# Tuning a minibinder against archaeal CheY

The target was the chemotaxis protein CheY, from Archaea.

Target sequence: MTSVIVVDDDRDTVEVFCEYLSIKDIQVLGRGYDGKSAVELYKEHKPDIVLLDVMMPDFDGFYGLEQIRKFDPNAKIIMVTADLTSDTEKKLVDLRASAMIYKPYEIDSVIETIEKVSKENVVLSTPSSN

Starting 90-residue binder: GESPEERAEREREYRELFPDFLAEILKVMSRSRKSSEKKEAIQRFIDRKGISKKTLIEAFRFYLAETGKESFKALERLLEIVEEMEREDQ

Predicted complex (target, then binder):
């Protein structure tokens, strides 16, 4: 059973998302609401996957990603963002996010991403441009 | 009267309906906190499934009772939205 922590500043989204994951037999080990709690939950639970929203007040997803990566270079971190800019994508690649999901998302695609990342050592890469 | 067999089938249908509802509402919740957008998503789901708001309310209440979760505030708020929509229809 794949284990996760879920981190997003919208408490209602976290609650509903975690319920759906549980229905799909994904073990939710913790719920966080900022990037600092993401780091704390990671250290406490060592989940298979971190689901981490990018845009959060104070300690954001970039902070959480960077700090978890410093703590565990092999952490599997899926970033969730509404920001489609190339600057955000580049920063997530530079910080070695495992994958990236755009909002609004298809939940089946999120589940597929969780399963793929849990089974492989994947790192987000910048598409080649011509 | 509903037989025990008919009740079991209805409850099975509720268990199958609810994950589909959560999947649909999460798409909207991932980008918006607005109640009006949630109402639109709920109405689209109801229309697509060919069910009533009352049936969705019953499925919600069944799910909340079956899970045994004492405090599930987000689901309760979603239920309140559906109940409001049902009252507005009379």
């Amino acid at each position: 059973m794949t284990s996760v922590i879920v981190v997003d500043d919208d408490r209602d989204t976290v609650e509903v998302f975690c319920e759906y994951l549980s229905i799909k037999d994904i073990q939710v080990l913790g719920r966080g609401y900022d990037g600092k709690s993401a780091v704390e939950l990671y250290k406490e639970h060592k989940p298979d996957i971190v689901l981490l929203d990018v845009m959060m007040p104070d300690f954001d997803g970039f902070y959480g990603l960077e700090q978890i990566r410093k703590f565990d270079p092999n952490a599997k971190i899926i970033m969730v963002t509404a920001d489609l800019t190339s600057d955000t994508e580049k920063k997530l690649v530079d910080l070695r996010a495992s994958a990236m999901i755009y909002k609004p998302y298809e939940i089946d695609s999120v589940i597929e991403t969780i399963e793929k990342v849990s089974k492989e050592n994947v790192v987000l890469s910048t598409p080649s441009s011509n | 009267g509903e037989s025990p067999e008919e009740r079991a089938e209805r409850e099975r249908e509720y268990r199958e309906l609810f994950p589909d509802f959560l999947a649909e509402i999460l798409k909207v919740m991932s980008r918006s906190r607005k109640s009006s957008e949630k109402k639109e998503a709920i109405q689209r789901f109801i229309d697509r499934k060919g069910i009533s708001k009352k049936t969705l309310i019953e499925a919600f209440r069944f799910y909340l009772a079956e899970t045994g979760k004492e405090s599930f505030k987000a689901l309760e708020r979603l239920l309140e939205i559906v109940e409001e929509m049902e009252r507005e229809d009379q």

All structures and binding effects here come from computation, not from experiment.

## Round 1

Leu22→Val and Arg31→Trp, both in the binder's first helix, ranked lower than the starting design. Leucine had packed against the target's Glu19 and Tyr20; the shorter valine kept Tyr20 but traded Glu19 for Val16. Tryptophan rested on target Pro104, as arginine had. Either mutation could have been responsible.

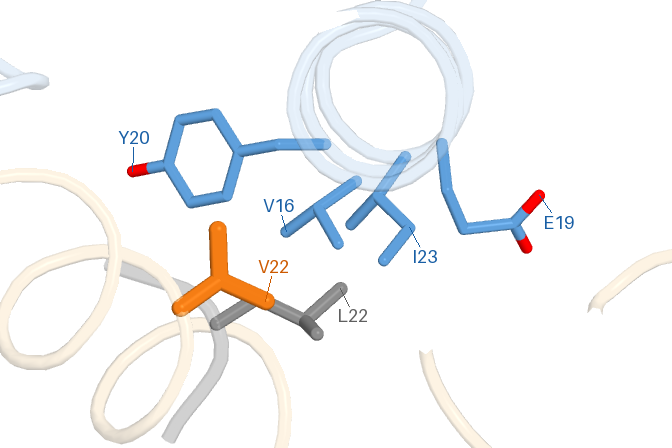
Leu22→Val beside target Val16, Glu19, Tyr20 and Ile23, with the old side chain gray, the new one orange and target residues blue. Each close-up shows one of several predicted models, with close polar atoms joined by dashes; the text follows the consensus of the predictions, so the two can differ.

## Round 2

Predicted affinity was far lower with Leu26→Gln. This first-helix leucine had nestled among the target's Val16, Phe17, Tyr20 and Ile107. Glutamine hydrogen-bonded to target Tyr105 but let go of Val16 and Tyr20. The bond probably could not repay the cost of placing a polar amide in a hydrophobic patch.

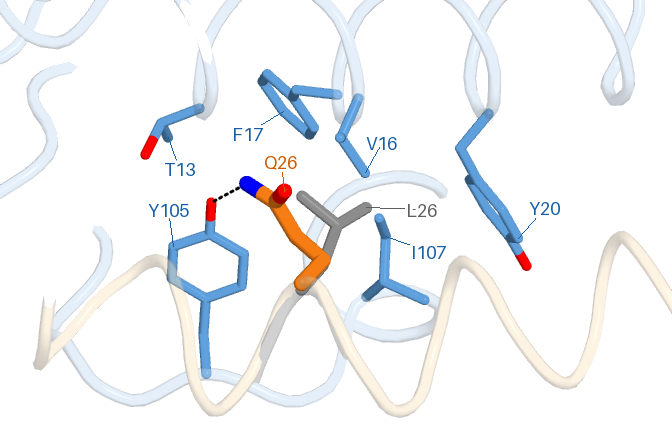
Leu26→Gln among target Val16, Phe17, Tyr20, Tyr105 and Ile107.

## Round 3

Ala23→Gly, in the first helix, left computed binding about level. Alanine's methyl group had met the target's Tyr20 and Ile107, whereas glycine only grazed them, suggesting that this packing mattered little. The starting design remained the current lead.

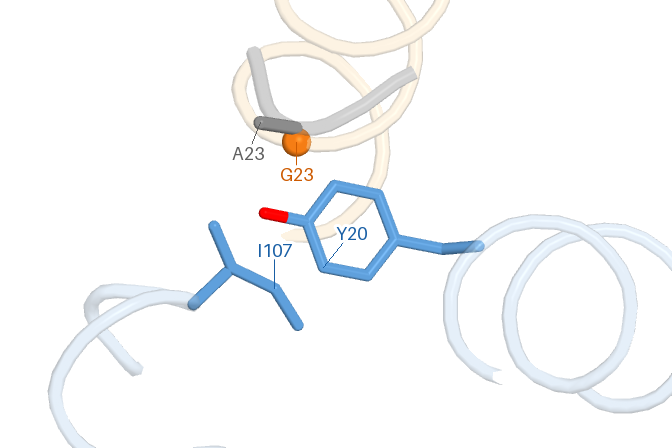
Ala23→Gly next to target Tyr20 and Ile107.

## Round 4

With Leu26→Phe and Arg31→Glu, computed binding went down sharply. The phenyl ring reached the target's Thr13 but lost Tyr20, and glutamate stayed on target Pro104. Binder Ala23 and Ser30 also lost packing. The ring may have been too bulky, though the extra negative charge facing an acidic surface was another suspect.

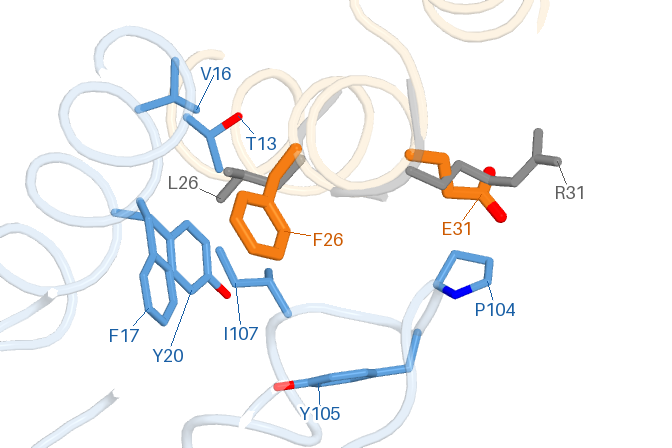
Leu26→Phe and Arg31→Glu with target Thr13, Val16, Phe17, Tyr20, Pro104 and Ile107.

## Round 5

Arg31→Pro was expected to reduce affinity. Proline gave up the contact with target Pro104, and nearby binder Arg33 lost its salt bridge to target Asp9. Proline cannot donate a backbone hydrogen bond, so it may have distorted the end of the helix and the following loop.

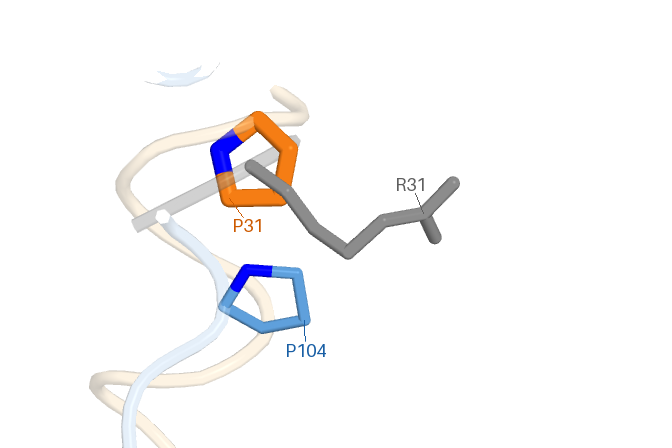
Arg31→Pro opposite target Pro104.

## Round 6

Phe72→Arg, in a loop, and Ala74→Tyr, in the fourth helix, together ranked lower. Phenylalanine had lain across the target's Glu15 and Glu19; arginine abandoned both and approached the target's own Arg31, a like charge. Tyrosine packed on target Glu15 and Val16 but lacked alanine's Asp12 contact and backbone hydrogen bond to Glu15. Repulsion and crowding were both plausible costs.

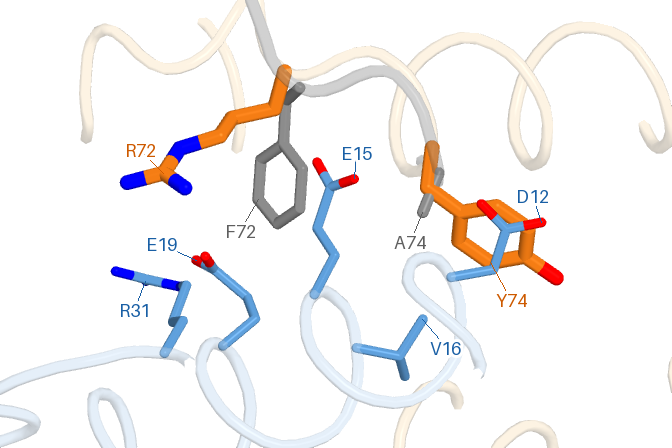
Phe72→Arg and Ala74→Tyr near target Asp12, Glu15, Val16, Glu19 and Arg31.

## Round 7

Met29→Gln in the first helix and Tyr63→Glu in the third gave far lower predicted affinity. Glutamine swapped methionine's packing on target Asp12 and Val16 for a hydrogen bond to Thr13. Tyrosine had hydrogen-bonded to target Glu19 and covered Ile23, but glutamate, which Glu19 would tend to repel, held on to neither. Binder Lys69 also lost its salt bridge to Glu19.

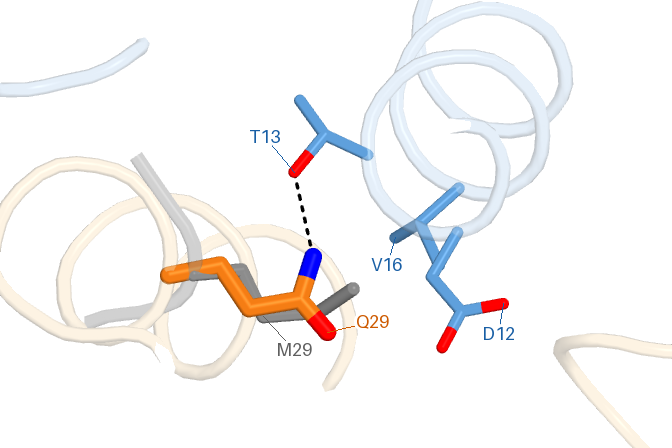
Met29→Gln beside target Asp12, Thr13 and Val16.

## Round 8

The third-helix mutation Thr67→Lys ranked about even with the current lead. Where threonine had only brushed target Glu19, lysine formed a salt bridge, but binder Lys69 lost its bridge to that residue. One lysine apparently just replaced the other.

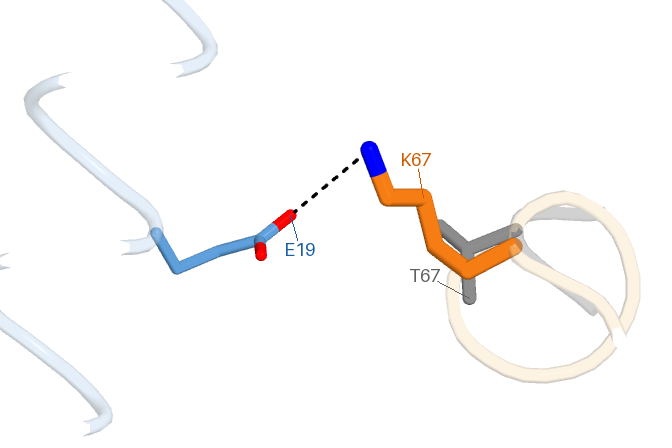
Thr67→Lys near target Glu19.

## Round 9

Lys27→His in the first helix and Leu75→Phe in the fourth raised predicted affinity, and this design became the current lead. Lysine had formed a salt bridge with target Glu106. Histidine instead packed on Pro104 and hydrogen-bonded to Glu106 and the Tyr105 backbone, which binder Ser30 now bonded to as well. Leucine had scarcely reached target Val16, while phenylalanine spread over Glu15, Val16 and Glu19. Either improved fit could have outweighed the packing lost at binder positions 23, 63 and 72.

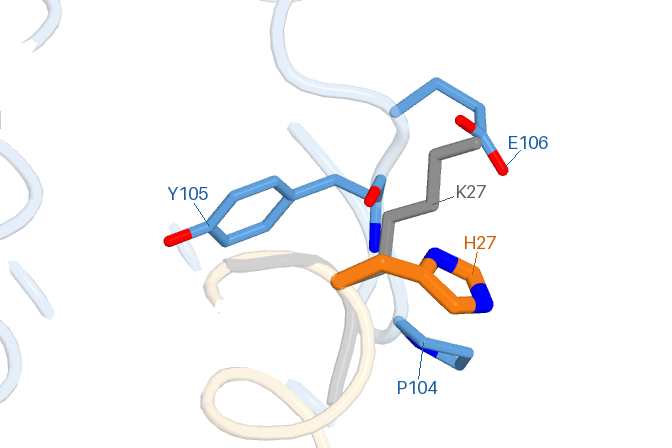
Lys27→His against target Pro104, Tyr105 and Glu106.

## Round 10

Computed binding went down with Leu26→Met and Phe75→Ile. Methionine kept all of leucine's partners and added target Tyr105, but isoleucine lost target Glu15 and Glu19 and hardly met Val16. That pointed toward the missing ring, although methionine's greater flexibility could also have cost something.

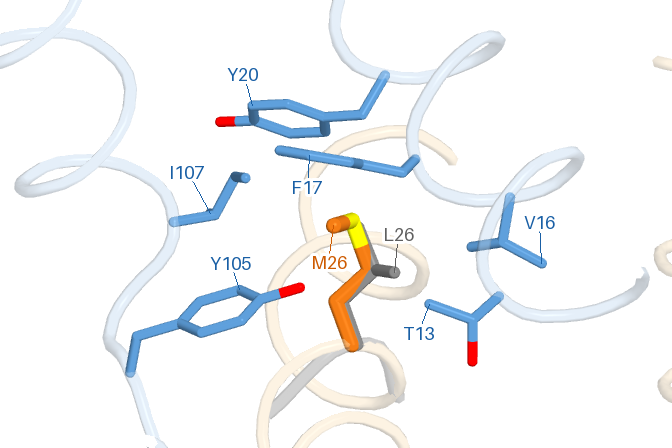
Leu26→Met among target Val16, Phe17, Tyr20, Tyr105 and Ile107.

## Round 11

Arg77→Glu, in the fourth helix, left predicted affinity essentially unchanged. A salt bridge with target Asp12 gave way to neighboring negative charges, while binder Tyr63 and Lys69 gained some packing. Perhaps water screened this pair enough that its charge mattered little.

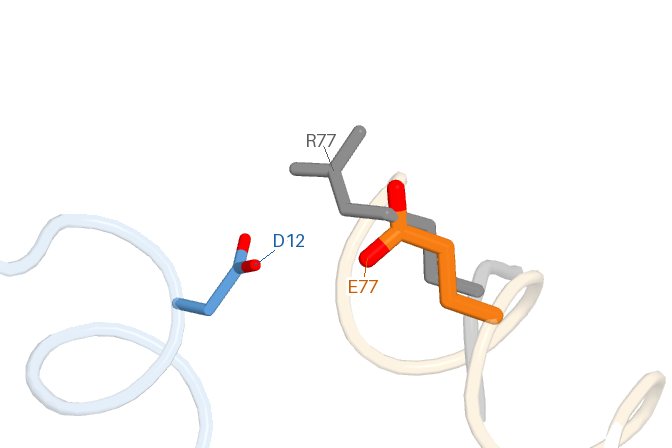
Arg77→Glu facing target Asp12.

## Round 12

Ala74→Arg ranked far lower. Arginine formed a salt bridge with target Glu19, but binder Lys69 lost its own, and the new charge lay near target Arg31. Alanine's packing on target Asp12 and backbone bond to Glu15 disappeared too. As with tyrosine earlier, a large side chain seemed to prevent this helix from sitting close.

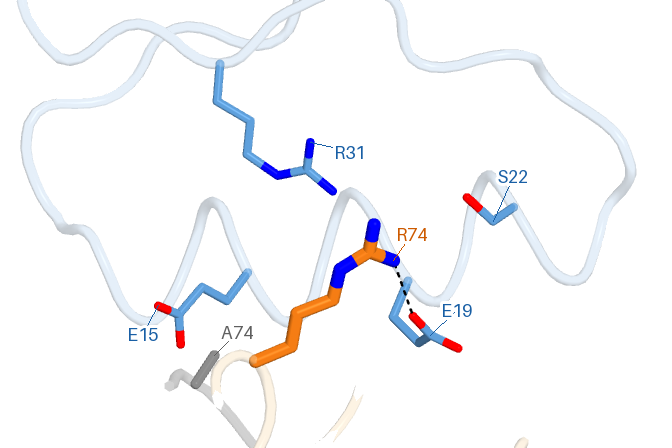
Ala74→Arg near target Glu15, Glu19, Ser22 and Arg31, with the old binder laid onto the new pose.

## Round 13

Phe72→Ile was expected to enhance affinity and was carried into a new lead. Isoleucine packed on target Glu15, as phenylalanine had. Binder Lys69 gained packing on target Glu19, while binder Ala74 lost its backbone bond to Glu15. These small shifts did not clearly explain the gain.

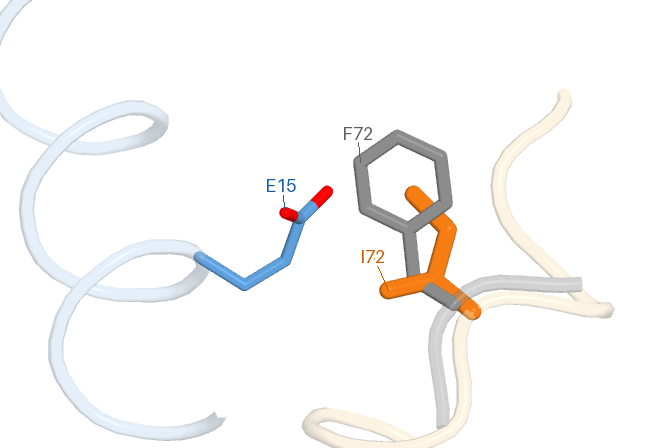
Phe72→Ile beside target Glu15.

## Round 14

Computed binding held steady with Arg77→Lys, so the current lead stayed. Lysine preserved the salt bridge to target Asp12 and also packed against it. Like the glutamate result, this suggested a tolerant position.

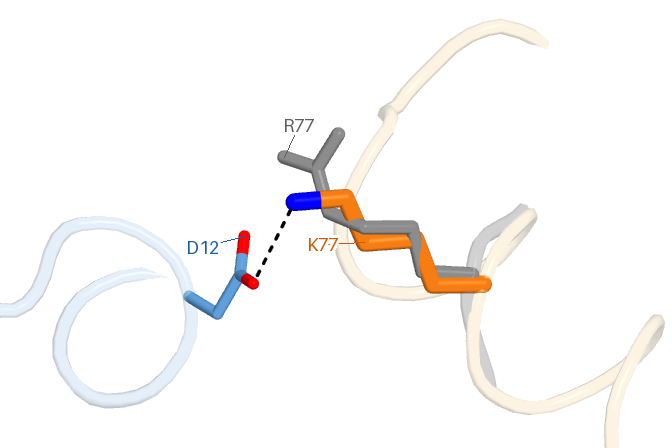
Arg77→Lys facing target Asp12.

## Round 15

Leu22→Ile with Tyr63→Phe was expected to reduce affinity greatly. Like valine, isoleucine branches near the backbone, and it too shifted from target Glu19 to Val16. Phenylalanine still covered target Ile23 but, lacking a hydroxyl, lost the hydrogen bond to Glu19, along with the packing there. Both mutations thus withdrew from Glu19, and their effects could not be separated.

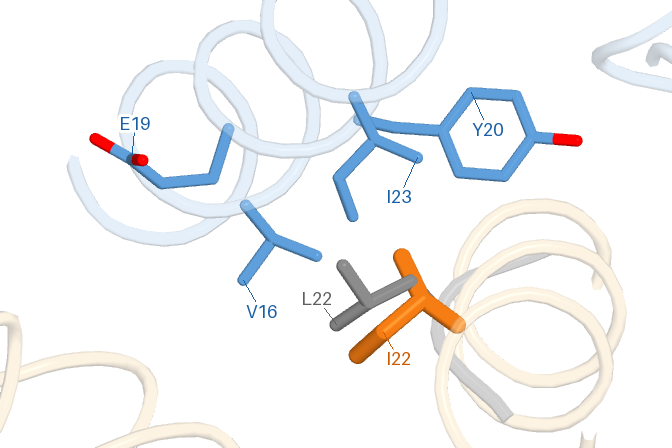
Leu22→Ile near target Val16, Glu19, Tyr20 and Ile23.

## Round 16

The pair Ala23→Ser and Met29→Leu ranked far below the current lead. Serine kept alanine's contact with target Tyr20. Leucine retained target Asp12 and Val16 but missed Thr13, which methionine had reached in the lead. A hydroxyl in hydrophobic surroundings or leucine's branched shape may have hurt, but the contacts hardly accounted for so large a drop.

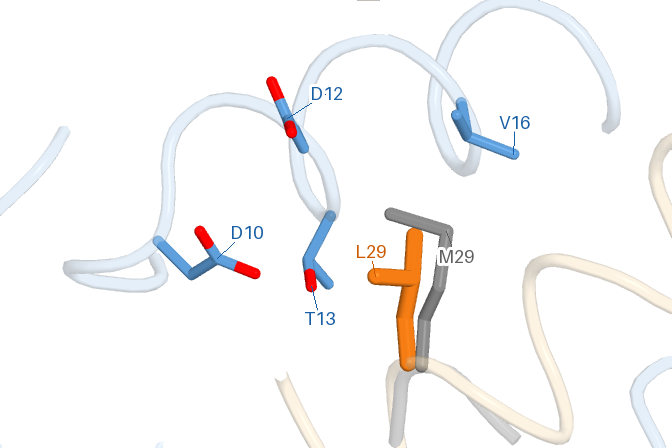
Met29→Leu beside target Asp10, Asp12, Thr13 and Val16.

## Round 17

Arg15→Lys made no real difference to predicted affinity. Neither side chain at this first-helix position made lasting contact with CheY, and the charge stayed the same.

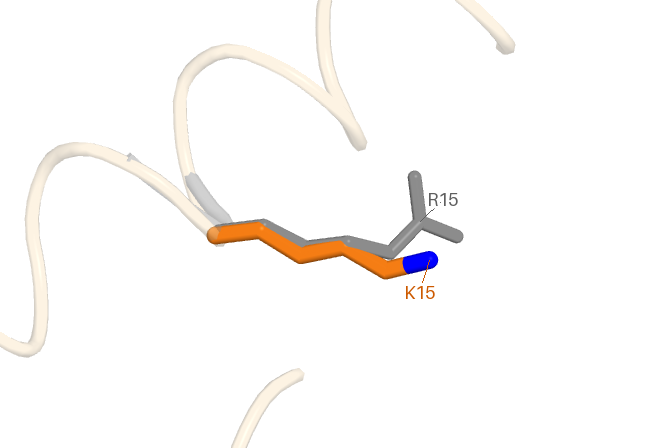
Arg15→Lys, with no target residue close enough to be drawn.

## Round 18

Computed binding went down steeply with Phe75→Tyr and Arg77→Glu. Tyrosine hydrogen-bonded to the backbone of target Glu15 and packed on Glu15 and Glu19, but left Val16. Glutamate again forfeited the bridge to target Asp12. Since that mutation alone had been neutral in an earlier lead, tyrosine was the likelier cause, perhaps because its hydroxyl drew the ring off Val16.

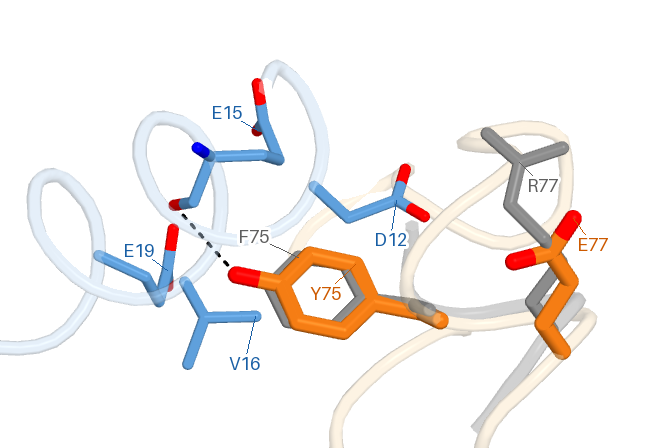
Phe75→Tyr and Arg77→Glu with target Asp12, Glu15, Val16 and Glu19.

## Round 19

Pro19→His and Leu22→Lys, both in the first helix, ranked far lower. Proline had packed on target Ile23, and leucine on Glu19 and Tyr20. The mutant could not be placed reliably on CheY, so its contacts were unknown. Replacing nonpolar packing with polar and charged groups may have unsettled the interface.

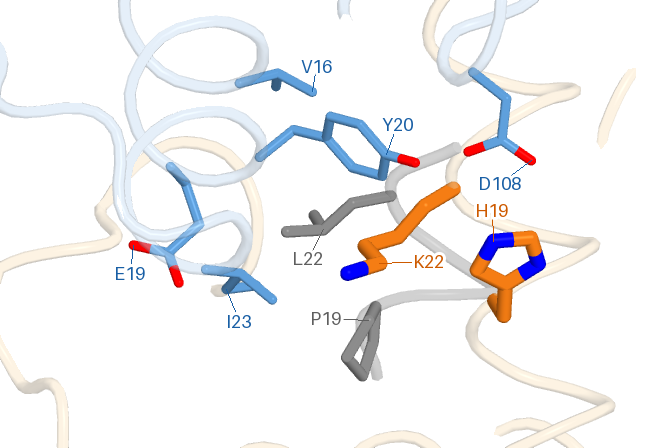
Pro19→His and Leu22→Lys near target Val16, Glu19, Tyr20, Ile23 and Asp108.

## The final design

The best design came from round 13 and carried Lys27→His, Phe72→Ile and Leu75→Phe. It ranked far higher than the start, with a confidently predicted interface.

Final sequence: GESPEERAEREREYRELFPDFLAEILHVMSRSRKSSEKKEAIQRFIDRKGISKKTLIEAFRFYLAETGKESIKAFERLLEIVEEMEREDQ

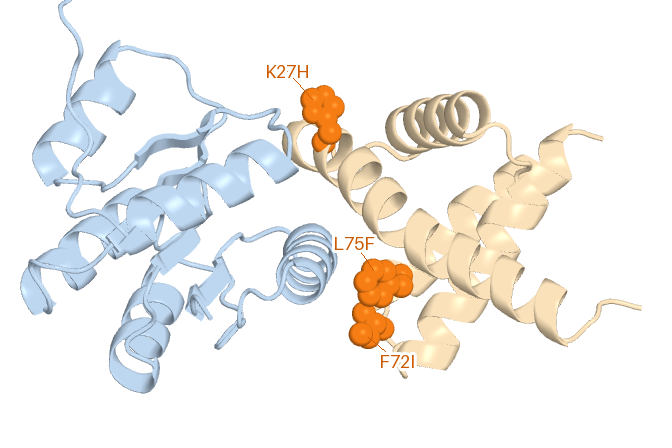
The final complex, with the target pale blue, the binder pale orange and side chains that differ from the start as orange spheres.

## What CheY wants from a binder

The predictions favored a hydrophobic center, with binder Leu26 seated among target Val16, Phe17, Tyr20 and Ile107. Binder Leu22, Met29 and Phe75 extended that packing along the target helix, though each was changed only alongside another mutation.

Around this center, the favored design offered hydrogen bonds to the target's Pro104–Glu106 loop through binder His27 and Ser30. Binder Tyr63 and Lys69 engaged target Glu19, and binder Arg33 paired with target Asp9 and Asp10. Binder position 74 did best with a small alanine, and position 72 with a compact, nonpolar isoleucine. Positions 15, 67 and 77 tolerated the changes tried singly, and position 23 accepted glycine.

The predictions argued against a polar side chain at binder position 26, proline at 31, bulk at 74 and, less certainly, positive charge near the target's Arg31. New hydrogen bonds or salt bridges brought no predicted gain when they displaced close packing or merely took over an existing partner.